# Tuning a nanobody against a Clostridium FeoA-like protein

The target is a ferrous iron transporter FeoA-like domain-containing protein from Clostridium, possibly just one domain of it.

Target sequence: MTIYNMKVGQTGTVRDIIGDPRLAKRLKALGCVKGTQVKIKLVAPLGDPILISFRGFDLAIRKNDAKNIYLNV

Starting nanobody: QVQLVESGGGLVQAGGSLRLSCAASGRTSSIDGVGWFRQAPGKEREIVGAIIWSTGYTYYADSVRGRVTISRDYAQNTVYLQMNSLKPEDTAVYYCAANEYLVVFSKDADKYADYWGQGTQVTVSS

Folding the sequences together gives this model.
Amino acid sequence: MTIYNMKVGQTGTVRDIIGDPRLAKRLKALGCVKGTQVKIKLVAPLGDPILISFRGFDLAIRKNDAKNIYLNV
Amino acid sequence: QVQLVESGGGLVQAGGSLRLSCAASGRTSSIDGVGWFRQAPGKEREIVGAIIWSTGYTYYADSVRGRVTISRDYAQNTVYLQMNSLKPEDTAVYYCAANEYLVVFSKDADKYADYWGQGTQVTVSS
């Protein structure tokens, strides 16, 4: 299940991050890697951006990137 | 490279309004979002709010929610911070900052900005 398909209030652990290598690099710099627990805090109109939280960070994920972050729910 | 220049700061009476501008130049097509930050004397720099450049989605800190509005002029590569009902507690240096990728909306957001302006002083007198 990708972040894009999740609903507000759902949590999951990062399984895989694919596509643009900038996405994985930036998430790693913030401490979001395989096994990190993530919560969906807010989904903006039209699904972009999606606000997620992990390790005390709130981060805006763009729609196209949200489709490339896979979680175990 | 991206350059950011803030303007519009100054002295204003409590209850008044002020609009700050952040003009971006250079490789602005690489910018994903723009944030406004402020730092009062003796305090940590804090996020005021941010805007996602392409969608216009805005985020505001709880301390200013309802009193500020962030907007953009896409043609001028400029982001605005409209502040209303100003209080002496809003006295600070205000900075704009930009992210090339992934906008952070937490208290540590300033650590992840890619570009910074020089800042503009806002002083709210009682």

Numbering is sequential along each chain, rather than following an antibody scheme. The target site combines a helical face (R22, L23, R26, L27, L30, D65), strand residues (L42, L51 and F57 through I61) and loops (D20, A44, L46, D48, P49, R62). The binder's CDR3 covers the helical face and pairs backbones with target D58 and A60, while CDR1 and CDR2 meet the region around P49 and R62.

All structures and outcomes here are computed predictions, not experimental measurements. Each trial makes replacements in the incumbent, the best design so far, and is compared with it.

## 1. Y101F and Y112F

Q: What happens when CDR3 loses two tyrosine hydroxyls through Y101F and Y112F?

A: Predicted binding is unchanged, and the incumbent stays. F101 still lies against target R22, L23 and R26 but cannot hydrogen-bond to D65. F112 leaves target F57, keeps L30, and gains A29 and a backbone hydrogen bond to R26. Neither hydroxyl seems essential, though the effects could cancel.

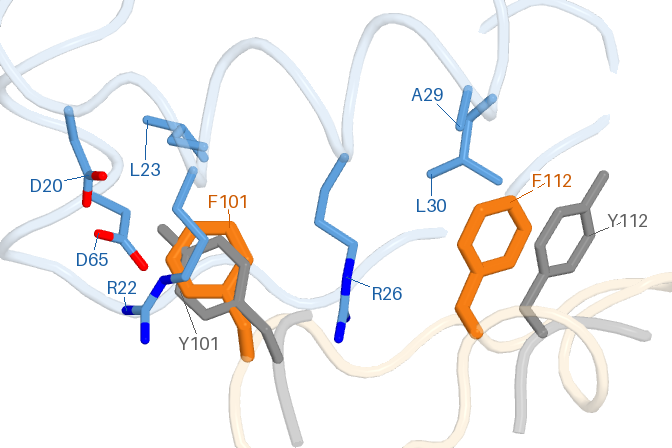
Y101F and Y112F near target R22, R26, L30 and D65, with old side chains gray, new ones orange and target residues blue. These views use one predicted model apiece and draw its polar contacts as dashes; the text goes by what most predictions agree on, which may be fewer bonds.

## 2. F105L

Q: How does F105L fare where CDR3 meets the target's strands?

A: It outperforms in silico and becomes the incumbent. Leucine preserves the backbone hydrogen bond with target D58 and the contact with L51, while trading A60 for D58 as a packing partner. A smaller hydrophobic side chain probably fits more easily beside the paired backbones.

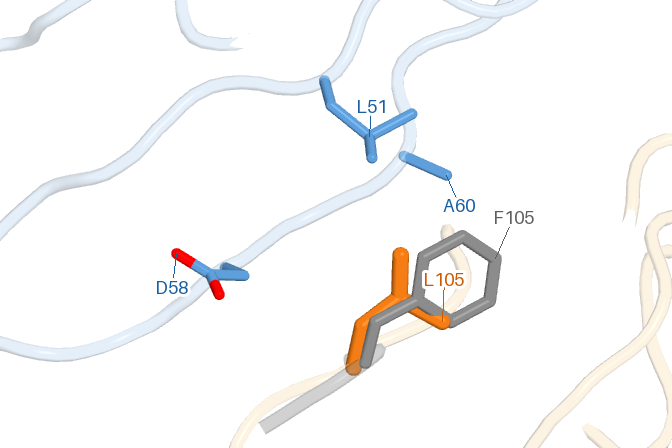
F105L beside target L51, D58 and A60.

## 3. L102A

Q: What does trimming CDR3 with L102A do?

A: Predicted binding holds steady, so the replacement is not kept. Leucine touches target L23, R26, L27 and L59, whereas alanine reaches only L59. The binder's Y101 also loses L23 and D65, while its I52 and L105 pick up P49 and A60. Leucine apparently gains little from this hydrophobic patch.

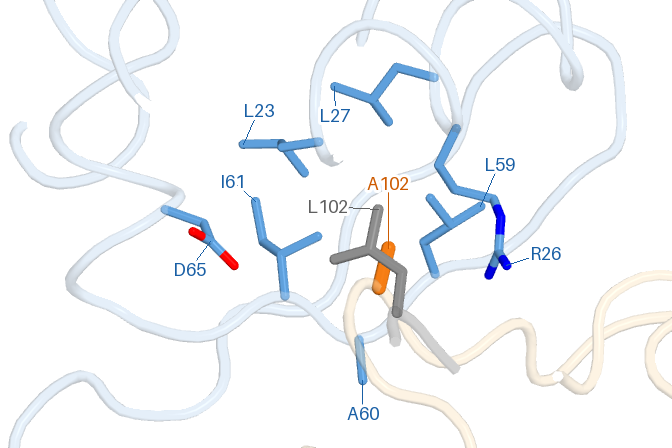
L102A among target L23, R26, L27 and L59.

## 4. N99S and S106G

Q: What follows from shrinking two CDR3 residues with N99S and S106G?

A: Predicted binding is improved, and both replacements carry forward. N99 only grazes target R26, and serine has no lasting contact. Glycine gives up the contact S106 makes with target F57 and merely brushes D58. Meanwhile, the binder's L102 loses L27 but gains a backbone hydrogen bond to R26. The loop may settle differently, but the contacts offer no clear explanation.

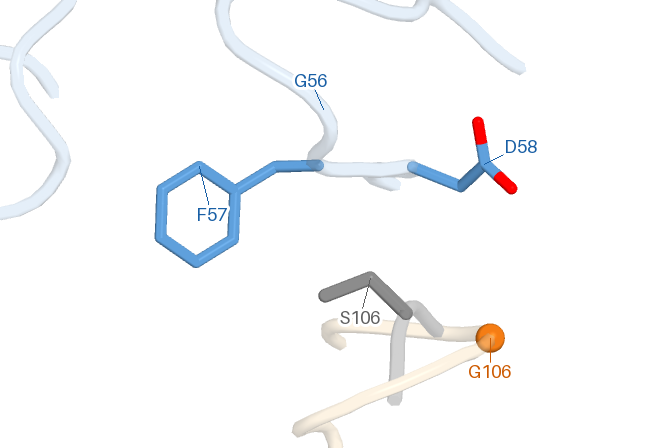
S106G next to target G56, F57 and D58.

## 5. Y57M and Y112N

Q: Can Y57M in CDR2 and Y112N in CDR3 stand in for two aromatic rings?

A: The pair underperforms badly in silico and is dropped. In the incumbent, Y57 rests on target L42, A44 and P49, and Y112 on target L30 and F57. The variant cannot be placed reliably on the target, so its contacts are unknown. Lost hydrophobic cover at both ends of the site is a plausible cause.

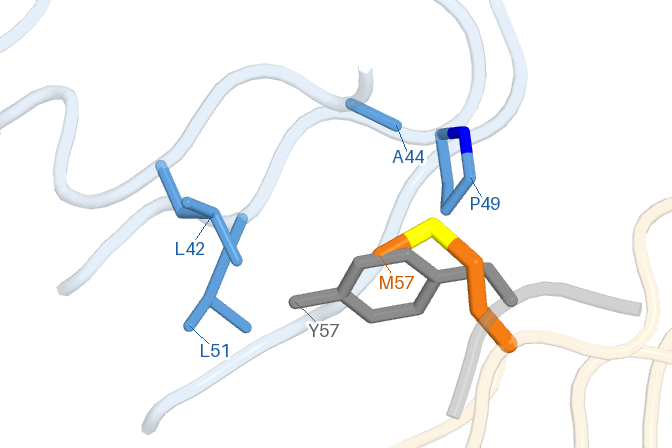
Y57M with target L42, A44, P49 and L51.

## 6. S54N and L102P

Q: How do S54N in CDR2 and L102P in CDR3 perform together?

A: They improve predicted binding and join the incumbent. The hydrogen bond from S54 to target R62 gives way to a glancing contact. Proline keeps target R26 and L59 and adds L23, though the backbone hydrogen bond to R26 goes. The binder's Y101 shifts from R22 and R26 toward I61 and R62. Proline may usefully stiffen the loop, but its effect is not isolated.

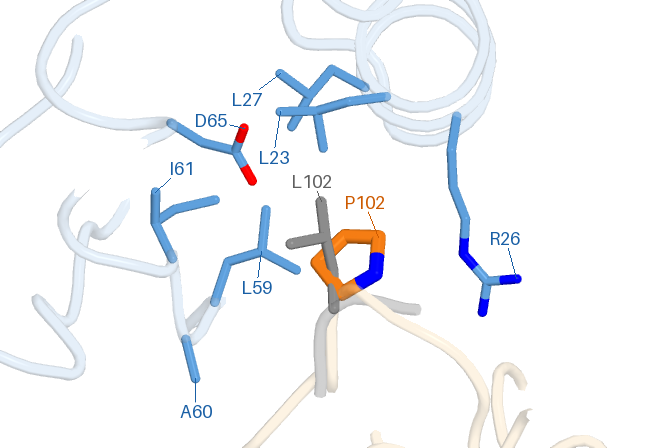
L102P near target L23, R26 and L59.

## 7. D32W and P102Y

Q: What comes of adding aromatics with D32W in CDR1 and P102Y in CDR3?

A: This design outperforms the incumbent in silico and takes its place. Tryptophan trades a salt bridge with target R62 for packing across P49, A60, I61 and R62. Tyrosine retains proline's partners, extends to target L27, L30 and I61, and hydrogen-bonds to the R26 backbone. Both rings cover more surface, so either or both could be responsible.

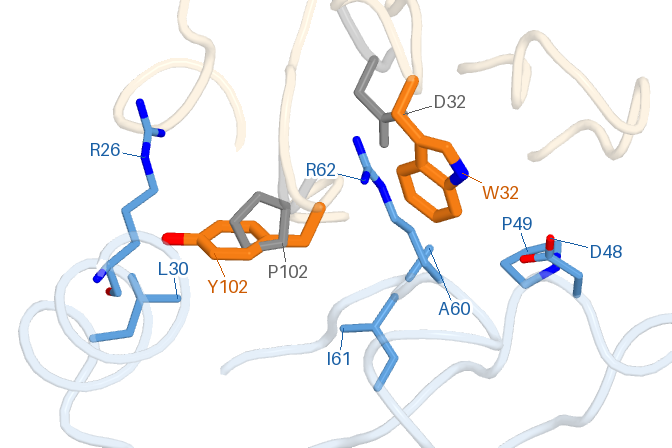
P102Y and D32W against target R26, L30, P49, A60, I61 and R62.

## 8. W32D and Y57F

Q: What if W32D returns aspartate to CDR1 while Y57F removes a CDR2 hydroxyl?

A: Predicted binding is reduced, and neither is kept. Aspartate recovers the salt bridge with target R62 but abandons P49, A60 and I61, and the binder's E100 loses its backbone hydrogen bond to R62. Phenylalanine keeps tyrosine's partners and adds target L51. That makes position 32 the likelier culprit, with a ring apparently worth more than the charge pair.

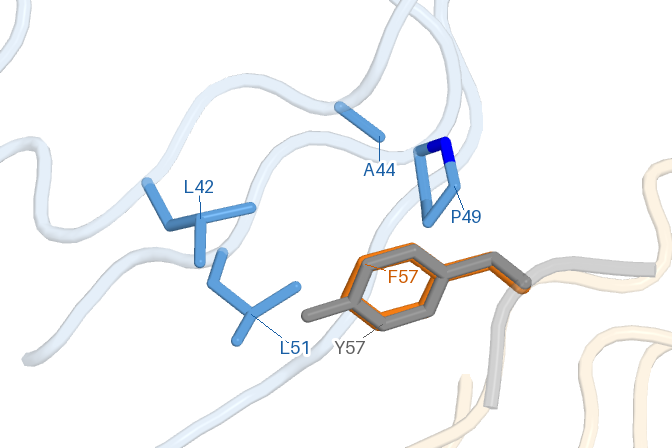
Y57F over target L42, A44, P49 and L51.

## 9. L105W

Q: How does the strand-pairing stretch of CDR3 respond to L105W?

A: Predicted binding falls sharply, so leucine stays. Tryptophan keeps the backbone bond with target D58 but loses L51. Farther away, the binder's Y57 slips off L42 and its Y102 loses the hydrogen bond to R26. Together with trial 2, this suggests that space is limited here and bulky rings disturb the fit.

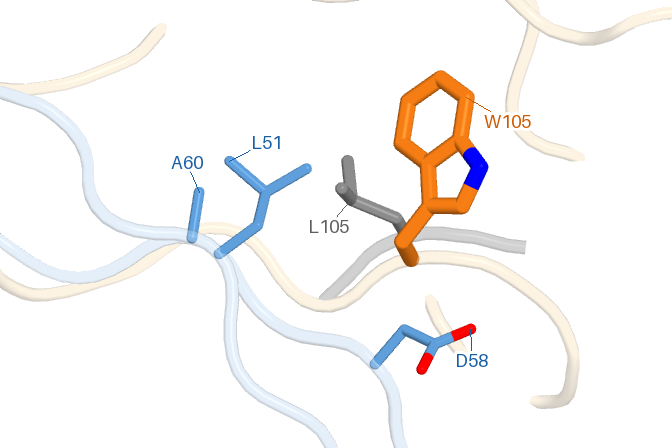
L105W beside target L51, D58 and A60.

## 10. Y101W

Q: What does the larger ring of Y101W do on the helical face?

A: It outperforms in silico and is carried forward. Tryptophan gives up tyrosine's hydrogen bond to target R22 but still lies along R22, L23 and R26, now reaching D20 and forming a backbone hydrogen bond to R62. Broad rings sit well against arginine side chains. As trial 1 hints, ring surface seems to matter more here than a hydroxyl.

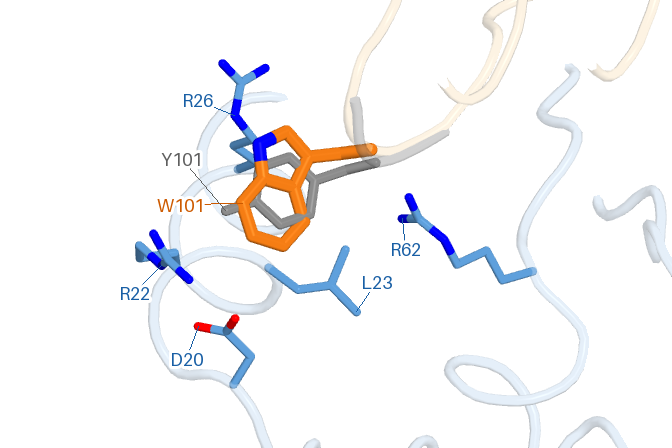
Y101W with target D20, R22, L23, R26 and R62.

## 11. Y102W and Y112V

Q: What is the effect of pairing Y102W with Y112V in CDR3?

A: Predicted binding is greatly reduced, and the incumbent stands. W102 adds target I61 but loses L23 and the hydrogen bond to the R26 backbone. Valine leaves target F57 and hardly reaches L30. The binder's W101 also loses D20 and its bond to R62. Crowding at 102 or lost cover at 112 could each contribute.

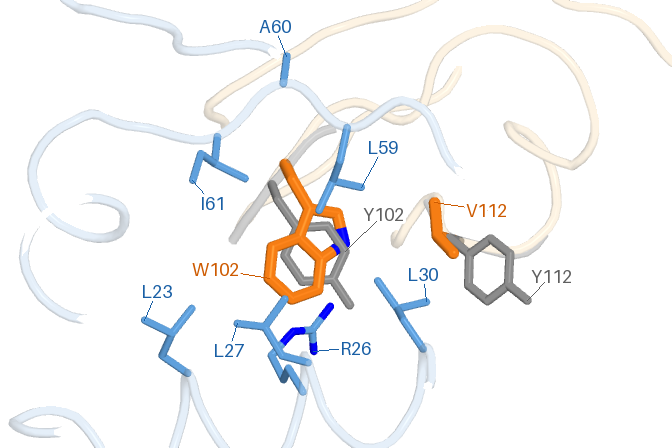
Y102W and Y112V around target L23, R26, L27, L30 and I61.

## 12. W32Y and Y112R

Q: How does the design fare with W32Y in CDR1 and Y112R in CDR3?

A: Predicted binding improves, giving a new incumbent. Tyrosine leaves target P49 and A60 but hydrogen-bonds to D48 and the backbones of I61 and R62. The binder's T55 gains a hydrogen bond to the D48 backbone too. Arginine loses target F57 yet still reaches L30, presumably with its long hydrocarbon stem. The new polar network is an appealing explanation, though the replacements are not tested separately.

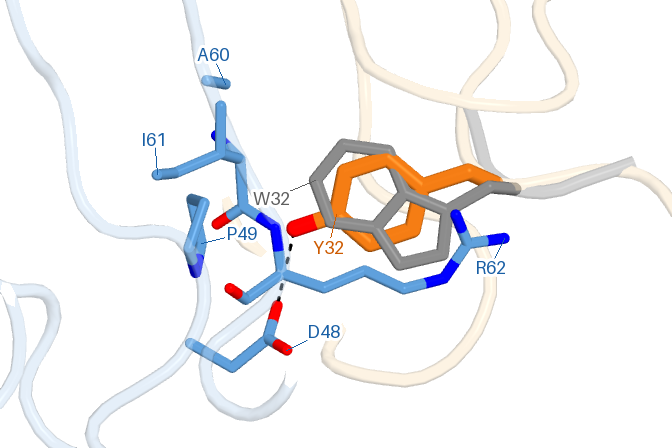
W32Y among target D48, P49, I61 and R62.

## 13. Y57I and L105Q

Q: What happens with Y57I in CDR2 and the polar L105Q in CDR3?

A: The variant underperforms by a wide margin in silico and is discarded. Isoleucine keeps target P49 but misses L42 and A44. Glutamine maintains the backbone bond with target D58 but lets go of L51. Both withdraw from hydrophobic surface, which probably explains the loss.

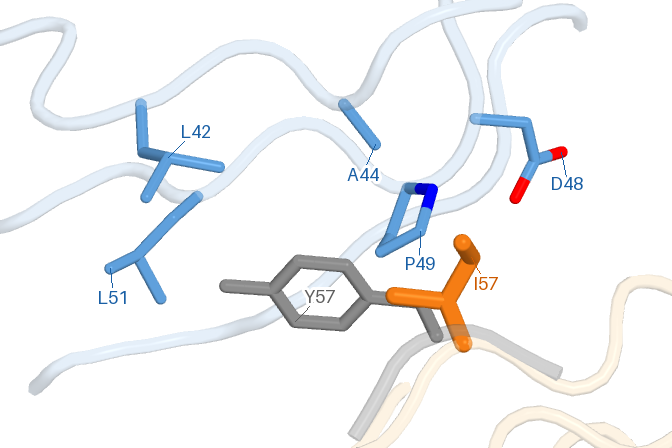
Y57I near target L42, A44 and P49.

## 14. Y32W and V103Y

Q: What results from Y32W in CDR1 combined with V103Y in CDR3?

A: Predicted binding drops steeply, and the incumbent remains. Tryptophan regains target P49 and A60 but forfeits tyrosine's hydrogen bonds, and the bond from binder T55 to D48 disappears. Y103 makes the same backbone bond with target A60 as valine, so its ring adds no contact. The lost polar network and the extra bulk may both count.

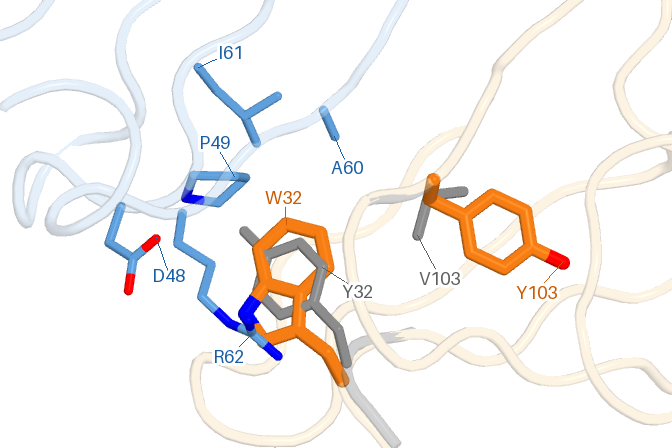
Y32W and V103Y by target D48, P49, A60, I61 and R62.

## 15. Y102A and L105F

Q: How do Y102A and L105F work together in CDR3?

A: They underperform heavily in silico and are set aside. Of tyrosine's broad patch, alanine touches only target L59, and the binder's W101 drifts from D20 and R22 toward the vacated L27 and L30. F105 keeps target L51 and the D58 backbone bond, but is already disfavored by trial 2. Alanine probably costs more than in trial 3 because it now displaces a well-fitted tyrosine.

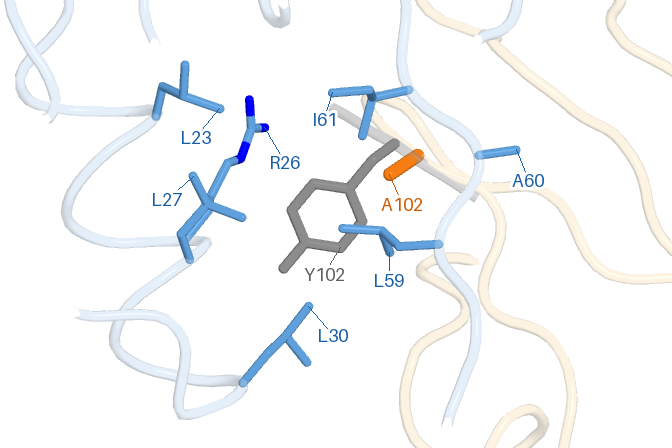
Y102A facing target L23, R26, L27, L30 and L59.

## 16. E100Y and Y102E

Q: What if E100Y and Y102E swap a charge and a ring within CDR3?

A: Predicted binding is much reduced, so the swap is rejected. Position 100 keeps its backbone hydrogen bond to target R62. E102 forms a salt bridge with R26, but loses L23, L27 and L30 and sits near the like-charged D65. The salt bridge seems a poor trade for hydrophobic cover.

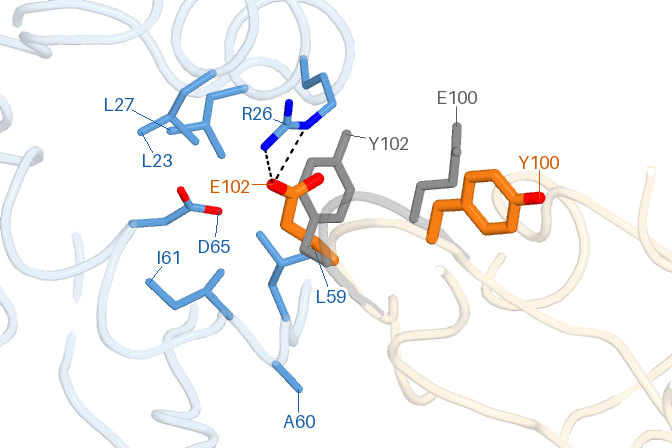
Y102E and E100Y near target L23, R26, L27, L59 and D65.

## The best design

The design from trial 12 is the overall best and far outperforms the start in silico, with a confidently predicted interface. It carries D32Y, S54N, N99S, Y101W, L102Y, F105L, S106G and Y112R.

Final sequence: QVQLVESGGGLVQAGGSLRLSCAASGRTSSIYGVGWFRQAPGKEREIVGAIIWNTGYTYYADSVRGRVTISRDYAQNTVYLQMNSLKPEDTAVYYCAASEWYVVLGKDADKRADYWGQGTQVTVSS

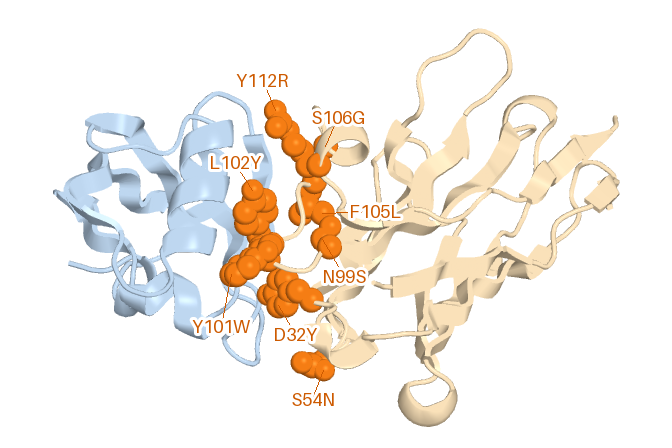
The final complex, with the target pale blue, the binder pale orange and side chains that differ from the start as orange spheres.

## What this target wants

The predictions favor aromatic cover on the helical face: binder W101 along target R22, L23 and R26, and Y102 across the leucine patch, hydrogen-bonded to the R26 backbone. Binder positions 103 and 105 pair backbones with target A60 and D58, and 105 does best with a compact hydrophobe against L51.

Toward the target's loops, they favor tyrosine at binder position 32, bonding to D48, I61 and R62, and an aromatic at 57 over L42, A44 and P49. Binder position 112 accepts a ring or a long side chain that reaches target L30, while D114 keeps a salt bridge with R26.

The clearest thing to avoid is a bulky ring at 105. Paired replacements also warn, less conclusively, against losing the ring at 57, replacing Y102, enlarging 103, shortening 112, or trading broad packing for a lone salt bridge.